# Sequence Changes at the Interface of an Antibody Fv and a Mycolicibacterium GGDEF Domain

The target was a GGDEF domain-containing protein from Mycolicibacterium; domains of this family are best known for making the bacterial messenger cyclic di-GMP. The binder was an antibody Fv, a paired heavy-chain and light-chain variable domain. Structures and outcomes alike were computed, not measured: every effect reported here rests on how a structure prediction model scored the interface. Residues are numbered sequentially along each chain, not by an antibody scheme.

Target sequence: MVADIDHFKAVNDTAGHSGGDKVLIAFARVLIDAVGDGQPVGRIGGEEFAVLLAGTGLDAAVACAENIRTRVSAQTVDLSGGIASFTASFGIASGAAQSQLTHLVESADKALYKAKAAGRNQVSVGY

Starting binder sequence: VH: QVQLVESGPGLVQPSQSLSITCTVSGFSLEIYEMHWVRQSPGKGLEWLGVIDLGRRAEYNAAFISRLSITKDNSKSQVFFKMNSLQPNDTAVYYCDRDIYFPSGADYWGQGTLVTVSA VL: DVLMTQSPLSLPVSLGDQASISCRSSQTVKFFFGLDALEWYLQKPGQSPKLLIYKASDRFYGVPDRFSGSGSGTDFTLKISRVEAEDLGVYYCFQGFQYPFTFGGGTKLEIK

Computed backbone of the complex, before any changes:
Amino acid sequence: MVADIDHFKAVNDTAGHSGGDKVLIAFARVLIDAVGDGQPVGRIGGEEFAVLLAGTGLDAAVACAENIRTRVSAQTVDLSGGIASFTASFGIASGAAQSQLTHLVESADKALYKAKAAGRNQVSVGY
Amino acid sequence: QVQLVESGPGLVQPSQSLSITCTVSGFSLEIYEMHWVRQSPGKGLEWLGVIDLGRRAEYNAAFISRLSITKDNSKSQVFFKMNSLQPNDTAVYYCDRDIYFPSGADYWGQGTLVTVSA
Amino acid sequence: DVLMTQSPLSLPVSLGDQASISCRSSQTVKFFFGLDALEWYLQKPGQSPKLLIYKASDRFYGVPDRFSGSGSGTDFTLKISRVEAEDLGVYYCFQGFQYPFTFGGGTKLEIK
Repeated sequence: MVADIDHFKAVNDTAGHSGGDKVLIAFARVLIDAVGDGQPVGRIGGEEFAVLLAGTGLDAAVACAENIRTRVSAQTVDLSGGIASFTASFGIASGAAQSQLTHLVESADKALYKAKAAGRNQVSVGY
Repeated sequence: QVQLVESGPGLVQPSQSLSITCTVSGFSLEIYEMHWVRQSPGKGLEWLGVIDLGRRAEYNAAFISRLSITKDNSKSQVFFKMNSLQPNDTAVYYCDRDIYFPSGADYWGQGTLVTVSA
Repeated sequence: DVLMTQSPLSLPVSLGDQASISCRSSQTVKFFFGLDALEWYLQKPGQSPKLLIYKASDRFYGVPDRFSGSGSGTDFTLKISRVEAEDLGVYYCFQGFQYPFTFGGGTKLEIK
């Protein structure tokens, strides 16, 4: 699963890097709570996150991403000058073995690009 | 500003355990991975392990039987524990912050010297 | 483990010279999106290592453009176009592709 915070440059431009960090923290808390302990979770860009959902089928991974997406959209963050909300977009890919991790990440990133091109704040599946 | 400070015992007797605390400020452990590296005259720079955003740790296989890395996000602290120290474990121990993969470690602590006496 | 071999071990230079440091990995360090998980660090005497280059060729923020990284797969080079006194110290390459992550043995850049 790969996720990207929607319009993150605008958050940084409006609220500075400290405002951007508050949004990153808020997203990370929802993400980690939803996927649970023991799953590899990391950042692969300034606003982009990756999670390996080991032992999880495609339908369950999509349901997890939709749960995260909905919970993120319900978040409010106290930025200097007011309360803000944000959304994130998600790309999902599945495979049989971790030995193909690079291909899984690339496929998930392509799916994420489709979610962003389709209007953001959504989950897309790659093949 | 971003700061990392290692705090350790300095001197350790053989077969005893080492505990080092990395205290961070200016950023959140919730959104940065933290790594441990040591530097010794005999082995140079050695990567020891990492703790990720989800509190999952990964260790260098040479150390996995005696190494534990944990963290407390609310205290802004990363904890390093290594058991069964020997004189060849004498080194400067660093914590560092990783930006994001495949970026590098942008901030390092100043390191703490740990000496294992004979 | 991925072995990182640096050459030379010591590189004496005059100020203003070009310097070139080699790093070779025992296997590919190319990761997703064709990115090389290879970094260069400078450690000045009495200091912690500092990041210079990541992704084999991308300069870290605040690093002068006289530093350049090149190479792909297993063979990598750090070049300094005009060495300044502040560039002296030990340079390390590092792979972040496969656990355990590993450093090169270092190259000492010094005044001859």

In the starting model, the binder covered a surface built from helices, strands and loops of the target. Heavy-chain I31 sat against target L24 and I25, and its backbone hydrogen-bonded to target R43. Nearby, heavy-chain E30 formed a salt bridge with target R29. In the second heavy-chain loop, L53 lay against target V41, R43 and F49, while D52 hydrogen-bonded to the backbone of V41. In the third, Y100 covered target R43 to G46. The light chain contributed three consecutive phenylalanines, F31, F32 and F33, facing the target helix that carries T102, V105, E106 and D109.

Each mutant below was built on the running best, which was replaced only when a mutant ranked better.

## 1. Light-chain G34Y

The first mutant carried the substitution G34Y in the first light-chain loop, next to the phenylalanine cluster. It ranked worse than the starting design, which remained the running best. Neither G34 nor Y34 held a steady contact with the target, so any effect was indirect. Neighbouring light-chain F33 lost its backbone hydrogen bond to target E106, yet heavy-chain R55 gained a salt bridge with target D37. With losses and gains on both sides, the contacts do not settle why the mutant fell behind.

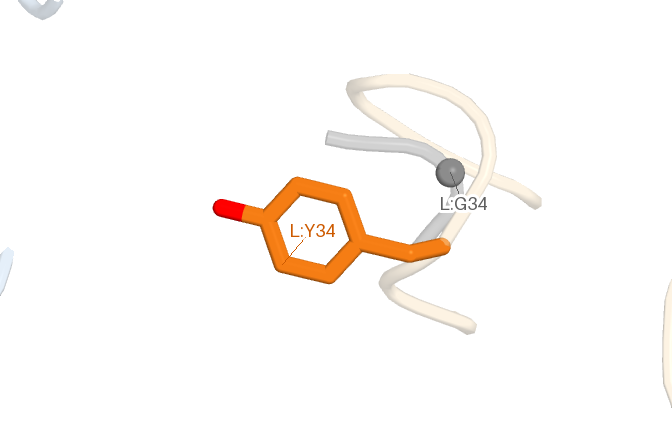
Close-up of light-chain G34Y, with the old side chain in gray and the new one in orange; no target residue, which would be blue, is close enough to be drawn. The close-ups each come from a single predicted structure, whose polar contacts are dashed; the text goes by what most predictions agree on, which may be fewer bonds.

## 2. Heavy-chain I31T and Y32P

The second mutant combined two substitutions in the first heavy-chain loop, I31T and Y32P. In silico it underperformed the running best by a large margin and was not carried forward. I31 had filled a greasy patch at target L24 and I25, whereas Y32 had made only slight contact with R43. With both changed, the model no longer placed the binder reliably. Threonine is smaller and more polar than isoleucine, and proline restricts the backbone, so either change may have been to blame; the pair cannot be separated.

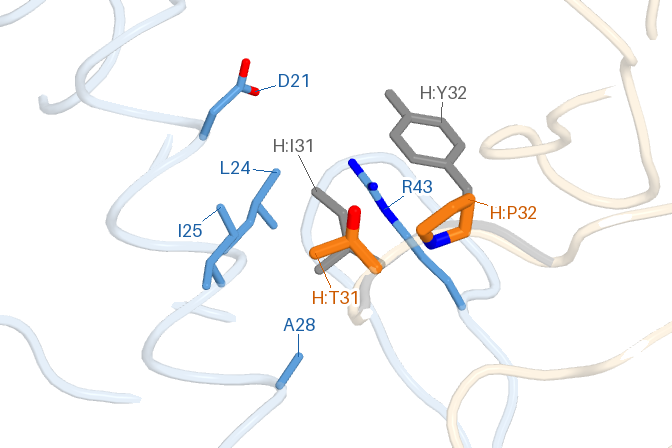
Close-up of heavy-chain I31T and Y32P, with target residues D21, L24, I25, A28 and R43.

## 3. Light-chain F31Q

Here a single substitution, F31Q, replaced the first phenylalanine of the light-chain cluster. The mutant ranked level with the running best, which stayed unchanged. F31 had rested against target T102; Q31 kept no steady contact. Losing an aromatic ring at no predicted cost suggests that this position, at the margin of the interface, contributed little.

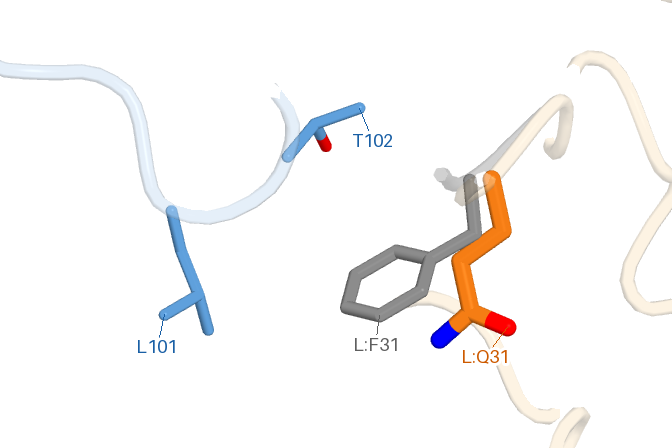
Close-up of light-chain F31Q, with target residues L101 and T102.

## 4. Heavy-chain Y100F

The substitution Y100F removed only the hydroxyl group from a tyrosine in the third heavy-chain loop. No clear difference from the running best emerged in silico, and the mutant was not adopted. Y100 had touched target R43, I44, G45 and G46, while F100 kept steady contact with R43 alone. Since the aromatic ring was retained and the ranking held, the hydroxyl was probably not essential here.

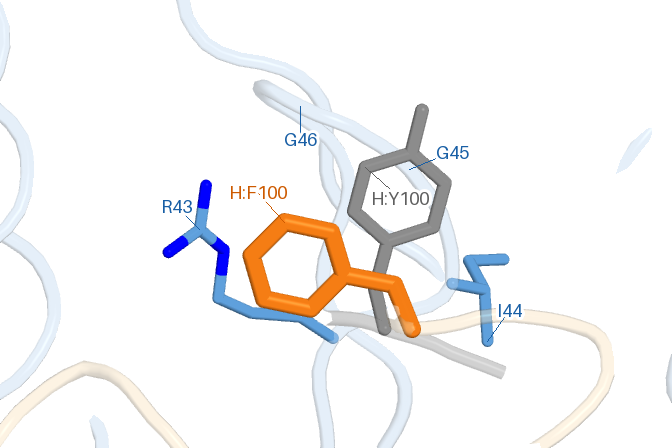
Close-up of heavy-chain Y100F, with target residues R43, I44, G45 and G46.

## 5. Heavy-chain L53I and F101W

This mutant joined L53I, in the second heavy-chain loop, to F101W, in the third. It outperformed the running best in silico and took its place. L53 had lain against target V41, R43 and F49; I53 touched I32, V41, G42 and F49, a more thoroughly nonpolar set. W101 kept the backbone-to-backbone hydrogen bond with target R43 that F101 had made. The visible change in contacts was therefore at position 53, where a branched nonpolar side chain appeared to suit the pocket, but the gain belongs to the pair, as neither substitution was tested alone.

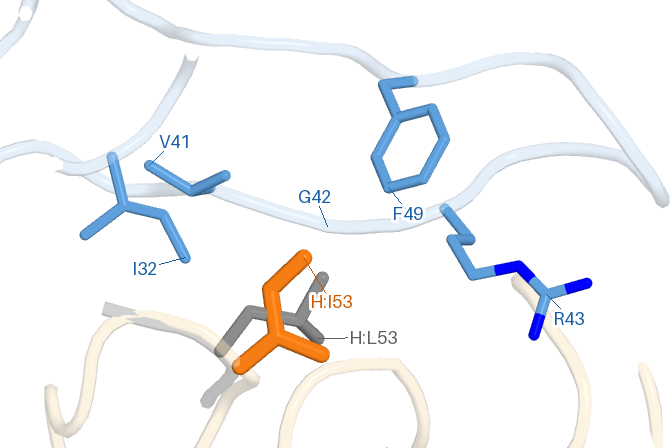
Close-up of heavy-chain L53I, with target residues I32, V41, G42, R43 and F49.

## 6. Heavy-chain I99E

In the next mutant, the substitution I99E put an acid at the start of the stretch facing target R43. It ranked better than the running best and replaced it. I99 had only grazed R43, whereas E99 rested against that residue and formed a salt bridge with it. The likely reason is charge: a negative side chain suits a positive arginine better than a greasy one does.

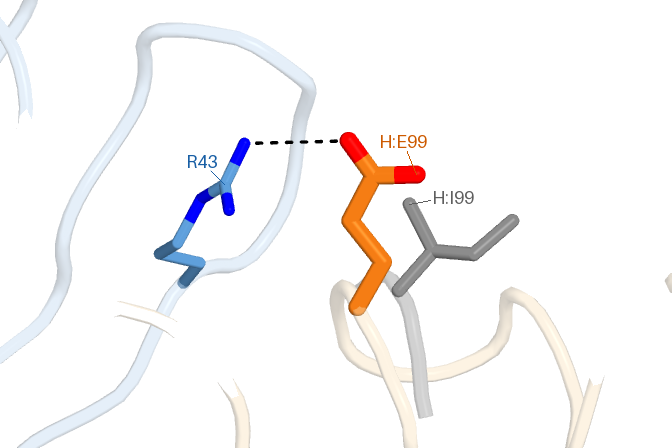
Close-up of heavy-chain I99E, with target residue R43.

## 7. Heavy-chain S28N and Y100G

Two heavy-chain substitutions came together here, S28N in the first loop and Y100G in the third. The mutant underperformed the running best in silico and was dropped. N28 preserved the contact of S28 with target I25. By contrast, Y100 had covered R43, I44 and G45, and G100 made only slight contact with R43. Glycine has no side chain with which to replace the tyrosine ring, which may explain the loss, although the pairing leaves some doubt.

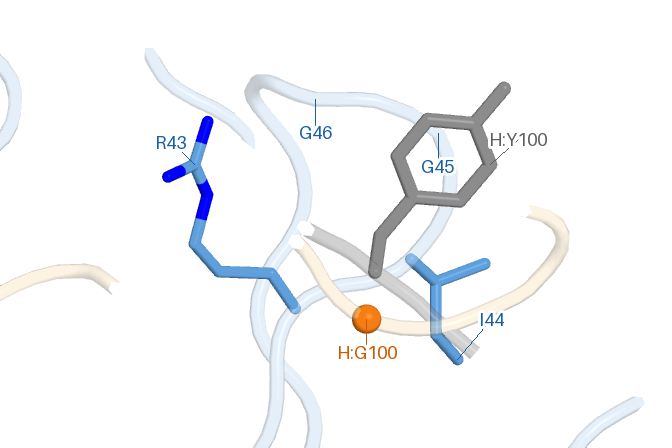
Close-up of heavy-chain Y100G, with target residues R43, I44, G45 and G46.

## 8. Heavy-chain E99S

The substitution E99S exchanged the acid at position 99 for a small, neutral, polar residue. This mutant ranked worse, leaving the running best in place. The salt bridge with target R43 disappeared, and S99 hardly met the arginine at all. Together with the earlier I99E result, this suggests that negative charge, not polarity alone, was what counted at this position.

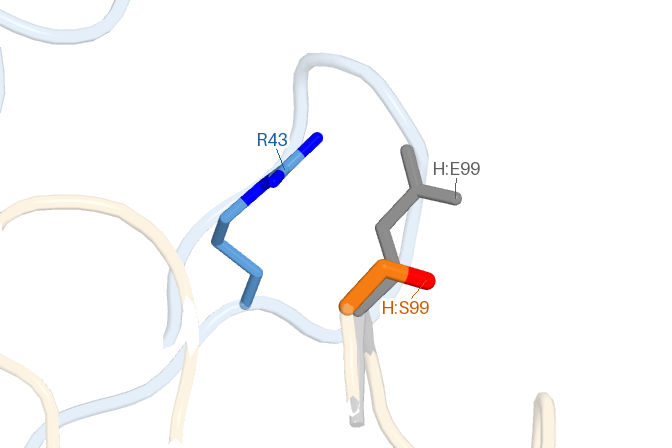
Close-up of heavy-chain E99S, with target residue R43.

## 9. Heavy-chain Y100D

With Y100D, the tyrosine of the third heavy-chain loop became an aspartate. The running best held its position, as the mutant underperformed it in silico. D100 still met target R43 and I44 but lost G45, and new contacts from W101 to V41, G42 and I44 did not make up the difference. An acid beside R43 might have seemed favourable, but aspartate lacks the aromatic surface that tyrosine and phenylalanine share, which probably mattered more.

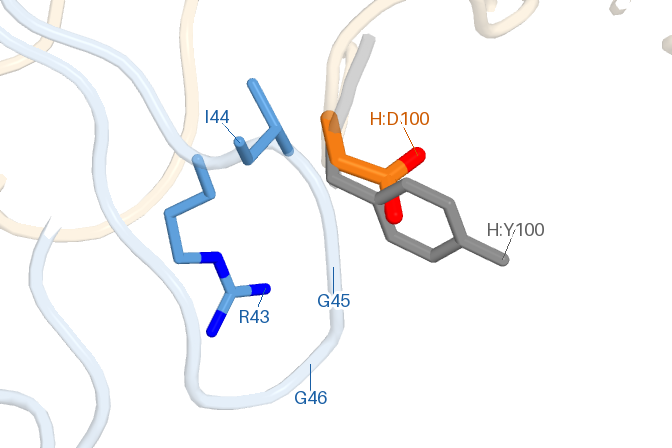
Close-up of heavy-chain Y100D, with target residues R43, I44, G45 and G46.

## 10. Light-chain F33R

This mutant carried F33R, which turned the last phenylalanine of the light-chain cluster into a positively charged residue. It ranked better than the running best and was carried forward. F33 had lain against target E106 and D109, with a backbone hydrogen bond to E106. R33 gave up those contacts with E106 and instead formed salt bridges with E48 and D109. Opposite charges offer a plausible explanation, since this corner of the target is rich in acids.

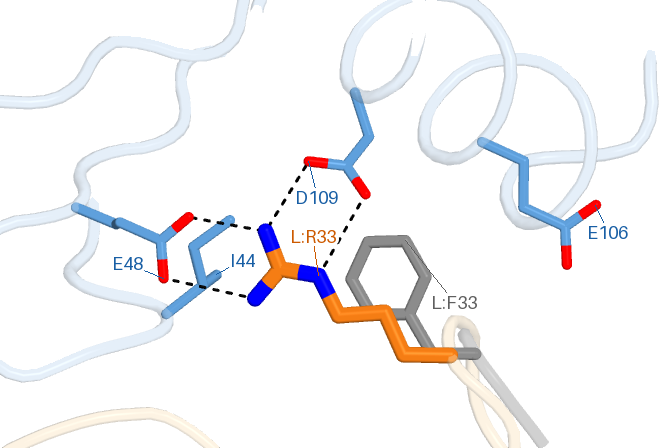
Close-up of light-chain F33R, with target residues I44, E48, E106 and D109.

## 11. Heavy-chain G54W

The substitution G54W placed the largest natural side chain where the second heavy-chain loop had none. The mutant ranked far worse, and the running best was retained. G54 had made slight contact with target I32, D37 and V41; with W54, the model found no dependable placement for the binder. Crowding is the probable cause, since the loop already ran close to the target.

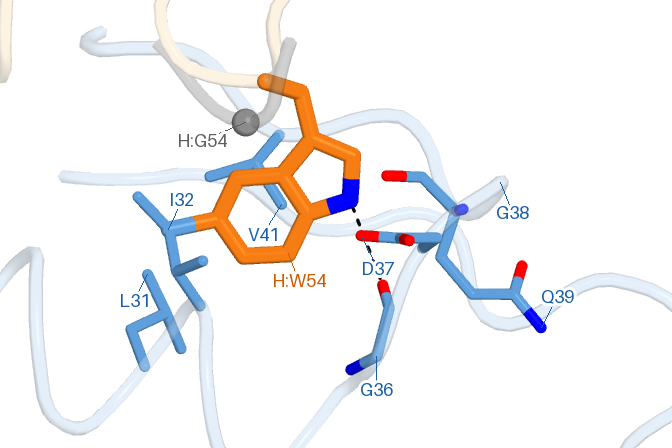
Close-up of heavy-chain G54W, with target residues L31, I32, G36, D37, G38, Q39 and V41.

## 12. Heavy-chain R56H and light-chain F31W

One substitution fell on each chain in this mutant: heavy-chain R56H and light-chain F31W. Its rank was about the same as that of the running best, which was kept. R56 had touched target P40, while H56 reached G38, Q39 and P40 and hydrogen-bonded to the backbone of G38. W31 made only slight contact with T102 and V105. The extra contacts brought no predicted benefit, and nothing in the modelled interface shows why.

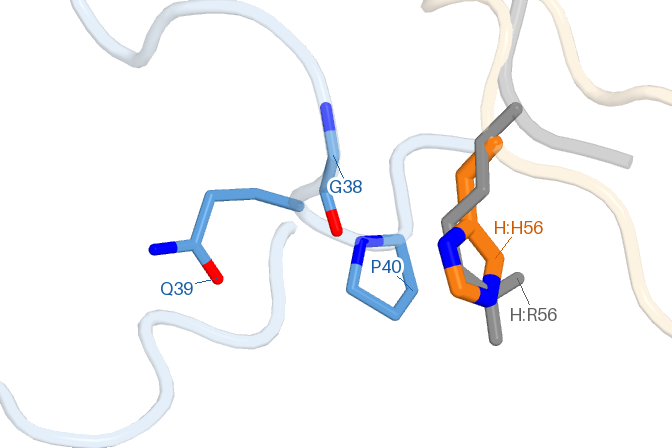
Close-up of heavy-chain R56H, with target residues G38, Q39 and P40.

## 13. Light-chain R33Q

The substitution R33Q kept a polar side chain at light-chain position 33 but removed its charge. In silico, the mutant underperformed the running best and was set aside. Q33 hydrogen-bonded to target D109, but both salt bridges, to E48 and D109, were gone. A neutral side chain probably could not match the attraction of arginine to two acids.

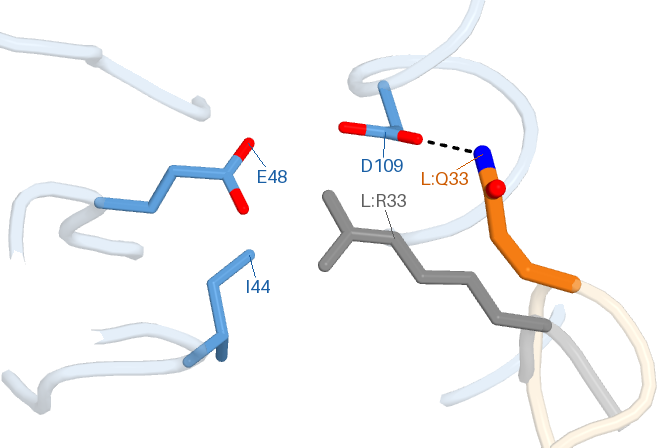
Close-up of light-chain R33Q, with target residues I44, E48 and D109.

## 14. Heavy-chain Y32M and Y100L

Here Y32M, in the first heavy-chain loop, was paired with Y100L, in the third. The mutant fell far behind the running best in rank and was rejected. M32 made the same slight contact with target R43 as Y32 had. L100 touched G42 and I44 and gained a backbone hydrogen bond with R43, but W101 lost its own, and heavy-chain I31 no longer reached D21. Leucine is greasy but not aromatic, which may have counted against it, though the two substitutions cannot be told apart.

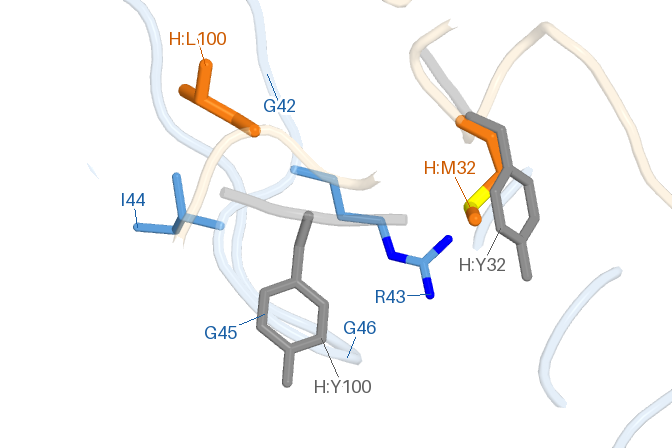
Close-up of heavy-chain Y32M and Y100L, with target residues G42, R43, I44, G45 and G46.

## 15. Heavy-chain I53T and W101Q

This mutant changed two heavy-chain positions together, I53T and W101Q. It ranked far worse than the running best, which again stood. I53 had rested against I32, V41, G42 and F49; T53 kept only a hydrogen bond to the backbone of V41. Q101 lost the backbone hydrogen bond with R43 and made slight contact with R43 and I44. Replacing nonpolar surface with smaller or more polar groups probably hurt, but the share of each substitution is unknown.

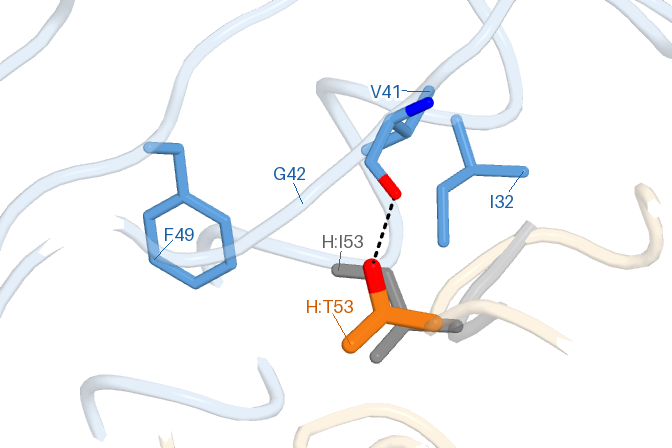
Close-up of heavy-chain I53T, with target residues I32, V41, G42 and F49.

## 16. Heavy-chain D52Q

The substitution D52Q swapped an acid in the second heavy-chain loop for its neutral, slightly longer relative glutamine. The mutant ranked about level with the running best and did not replace it. D52 had hydrogen-bonded to the backbone of target V41, whereas Q52 made only slight contact with Q39, P40 and V41. New contacts from heavy-chain R55 to D37 and from R56 to the backbone of G38 may have offset the loss.

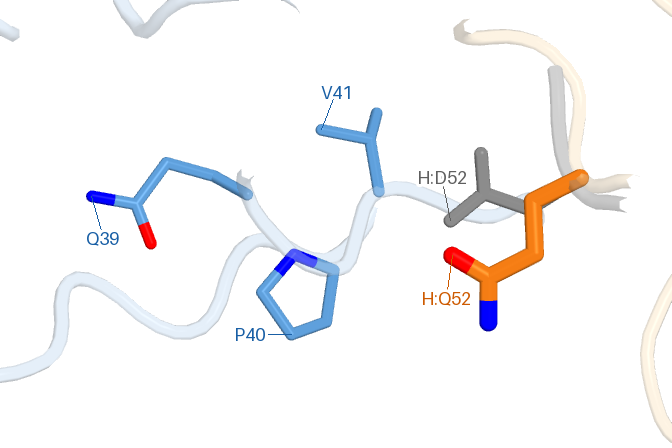
Close-up of heavy-chain D52Q, with target residues Q39, P40 and V41.

## The best design

The overall best was the mutant that introduced light-chain F33R, which also carried heavy-chain L53I, F101W and I99E. It ranked far better than the starting design, and its interface was modelled with confidence. Whether it binds in reality remains unknown.

Final binder sequence: VH: QVQLVESGPGLVQPSQSLSITCTVSGFSLEIYEMHWVRQSPGKGLEWLGVIDIGRRAEYNAAFISRLSITKDNSKSQVFFKMNSLQPNDTAVYYCDRDEYWPSGADYWGQGTLVTVSA VL: DVLMTQSPLSLPVSLGDQASISCRSSQTVKFFRGLDALEWYLQKPGQSPKLLIYKASDRFYGVPDRFSGSGSGTDFTLKISRVEAEDLGVYYCFQGFQYPFTFGGGTKLEIK

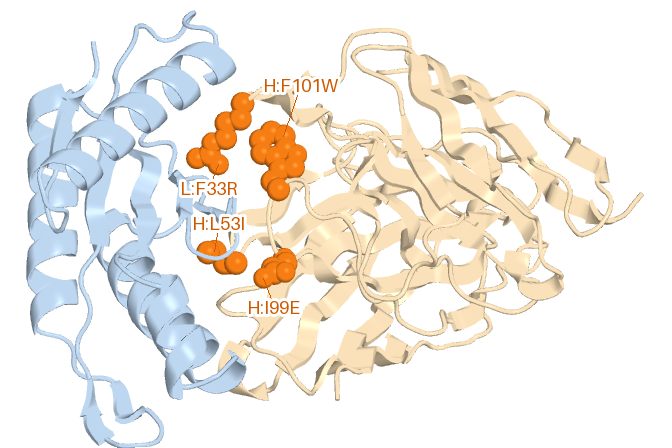
The whole final complex, with the target in pale blue, the binder in pale orange and the side chains that differ from the start shown as orange spheres.

## What this target wants from a binder

The predictions favored matching charge to charge. Target R43 called for an acid at heavy-chain position 99, where glutamate ranked ahead of both isoleucine and serine. Target E48 and D109 called for a positive side chain at light-chain position 33, where arginine ranked ahead of phenylalanine and glutamine.

They also favored an aromatic ring at heavy-chain position 100, over R43 and the glycine-rich loop beside it. Tyrosine and phenylalanine ranked alike, aspartate ranked worse, and glycine and leucine appeared only in poorer pairs. At heavy-chain position 53, a nonpolar side chain, isoleucine in the best design, suited the patch formed by I32, V41 and F49. That lesson is tentative, because position 101 changed each time as well. Heavy-chain I31 filled a similar patch at L24 and I25, and is best kept, though it was tested only alongside Y32P.

Some positions were forgiving: light-chain 31 accepted glutamine, and heavy-chain 52 accepted glutamine despite a lost hydrogen bond. What the predictions advised against was bulk at heavy-chain G54, tyrosine at light-chain G34, and the removal of charge at heavy-chain 99 or light-chain 33.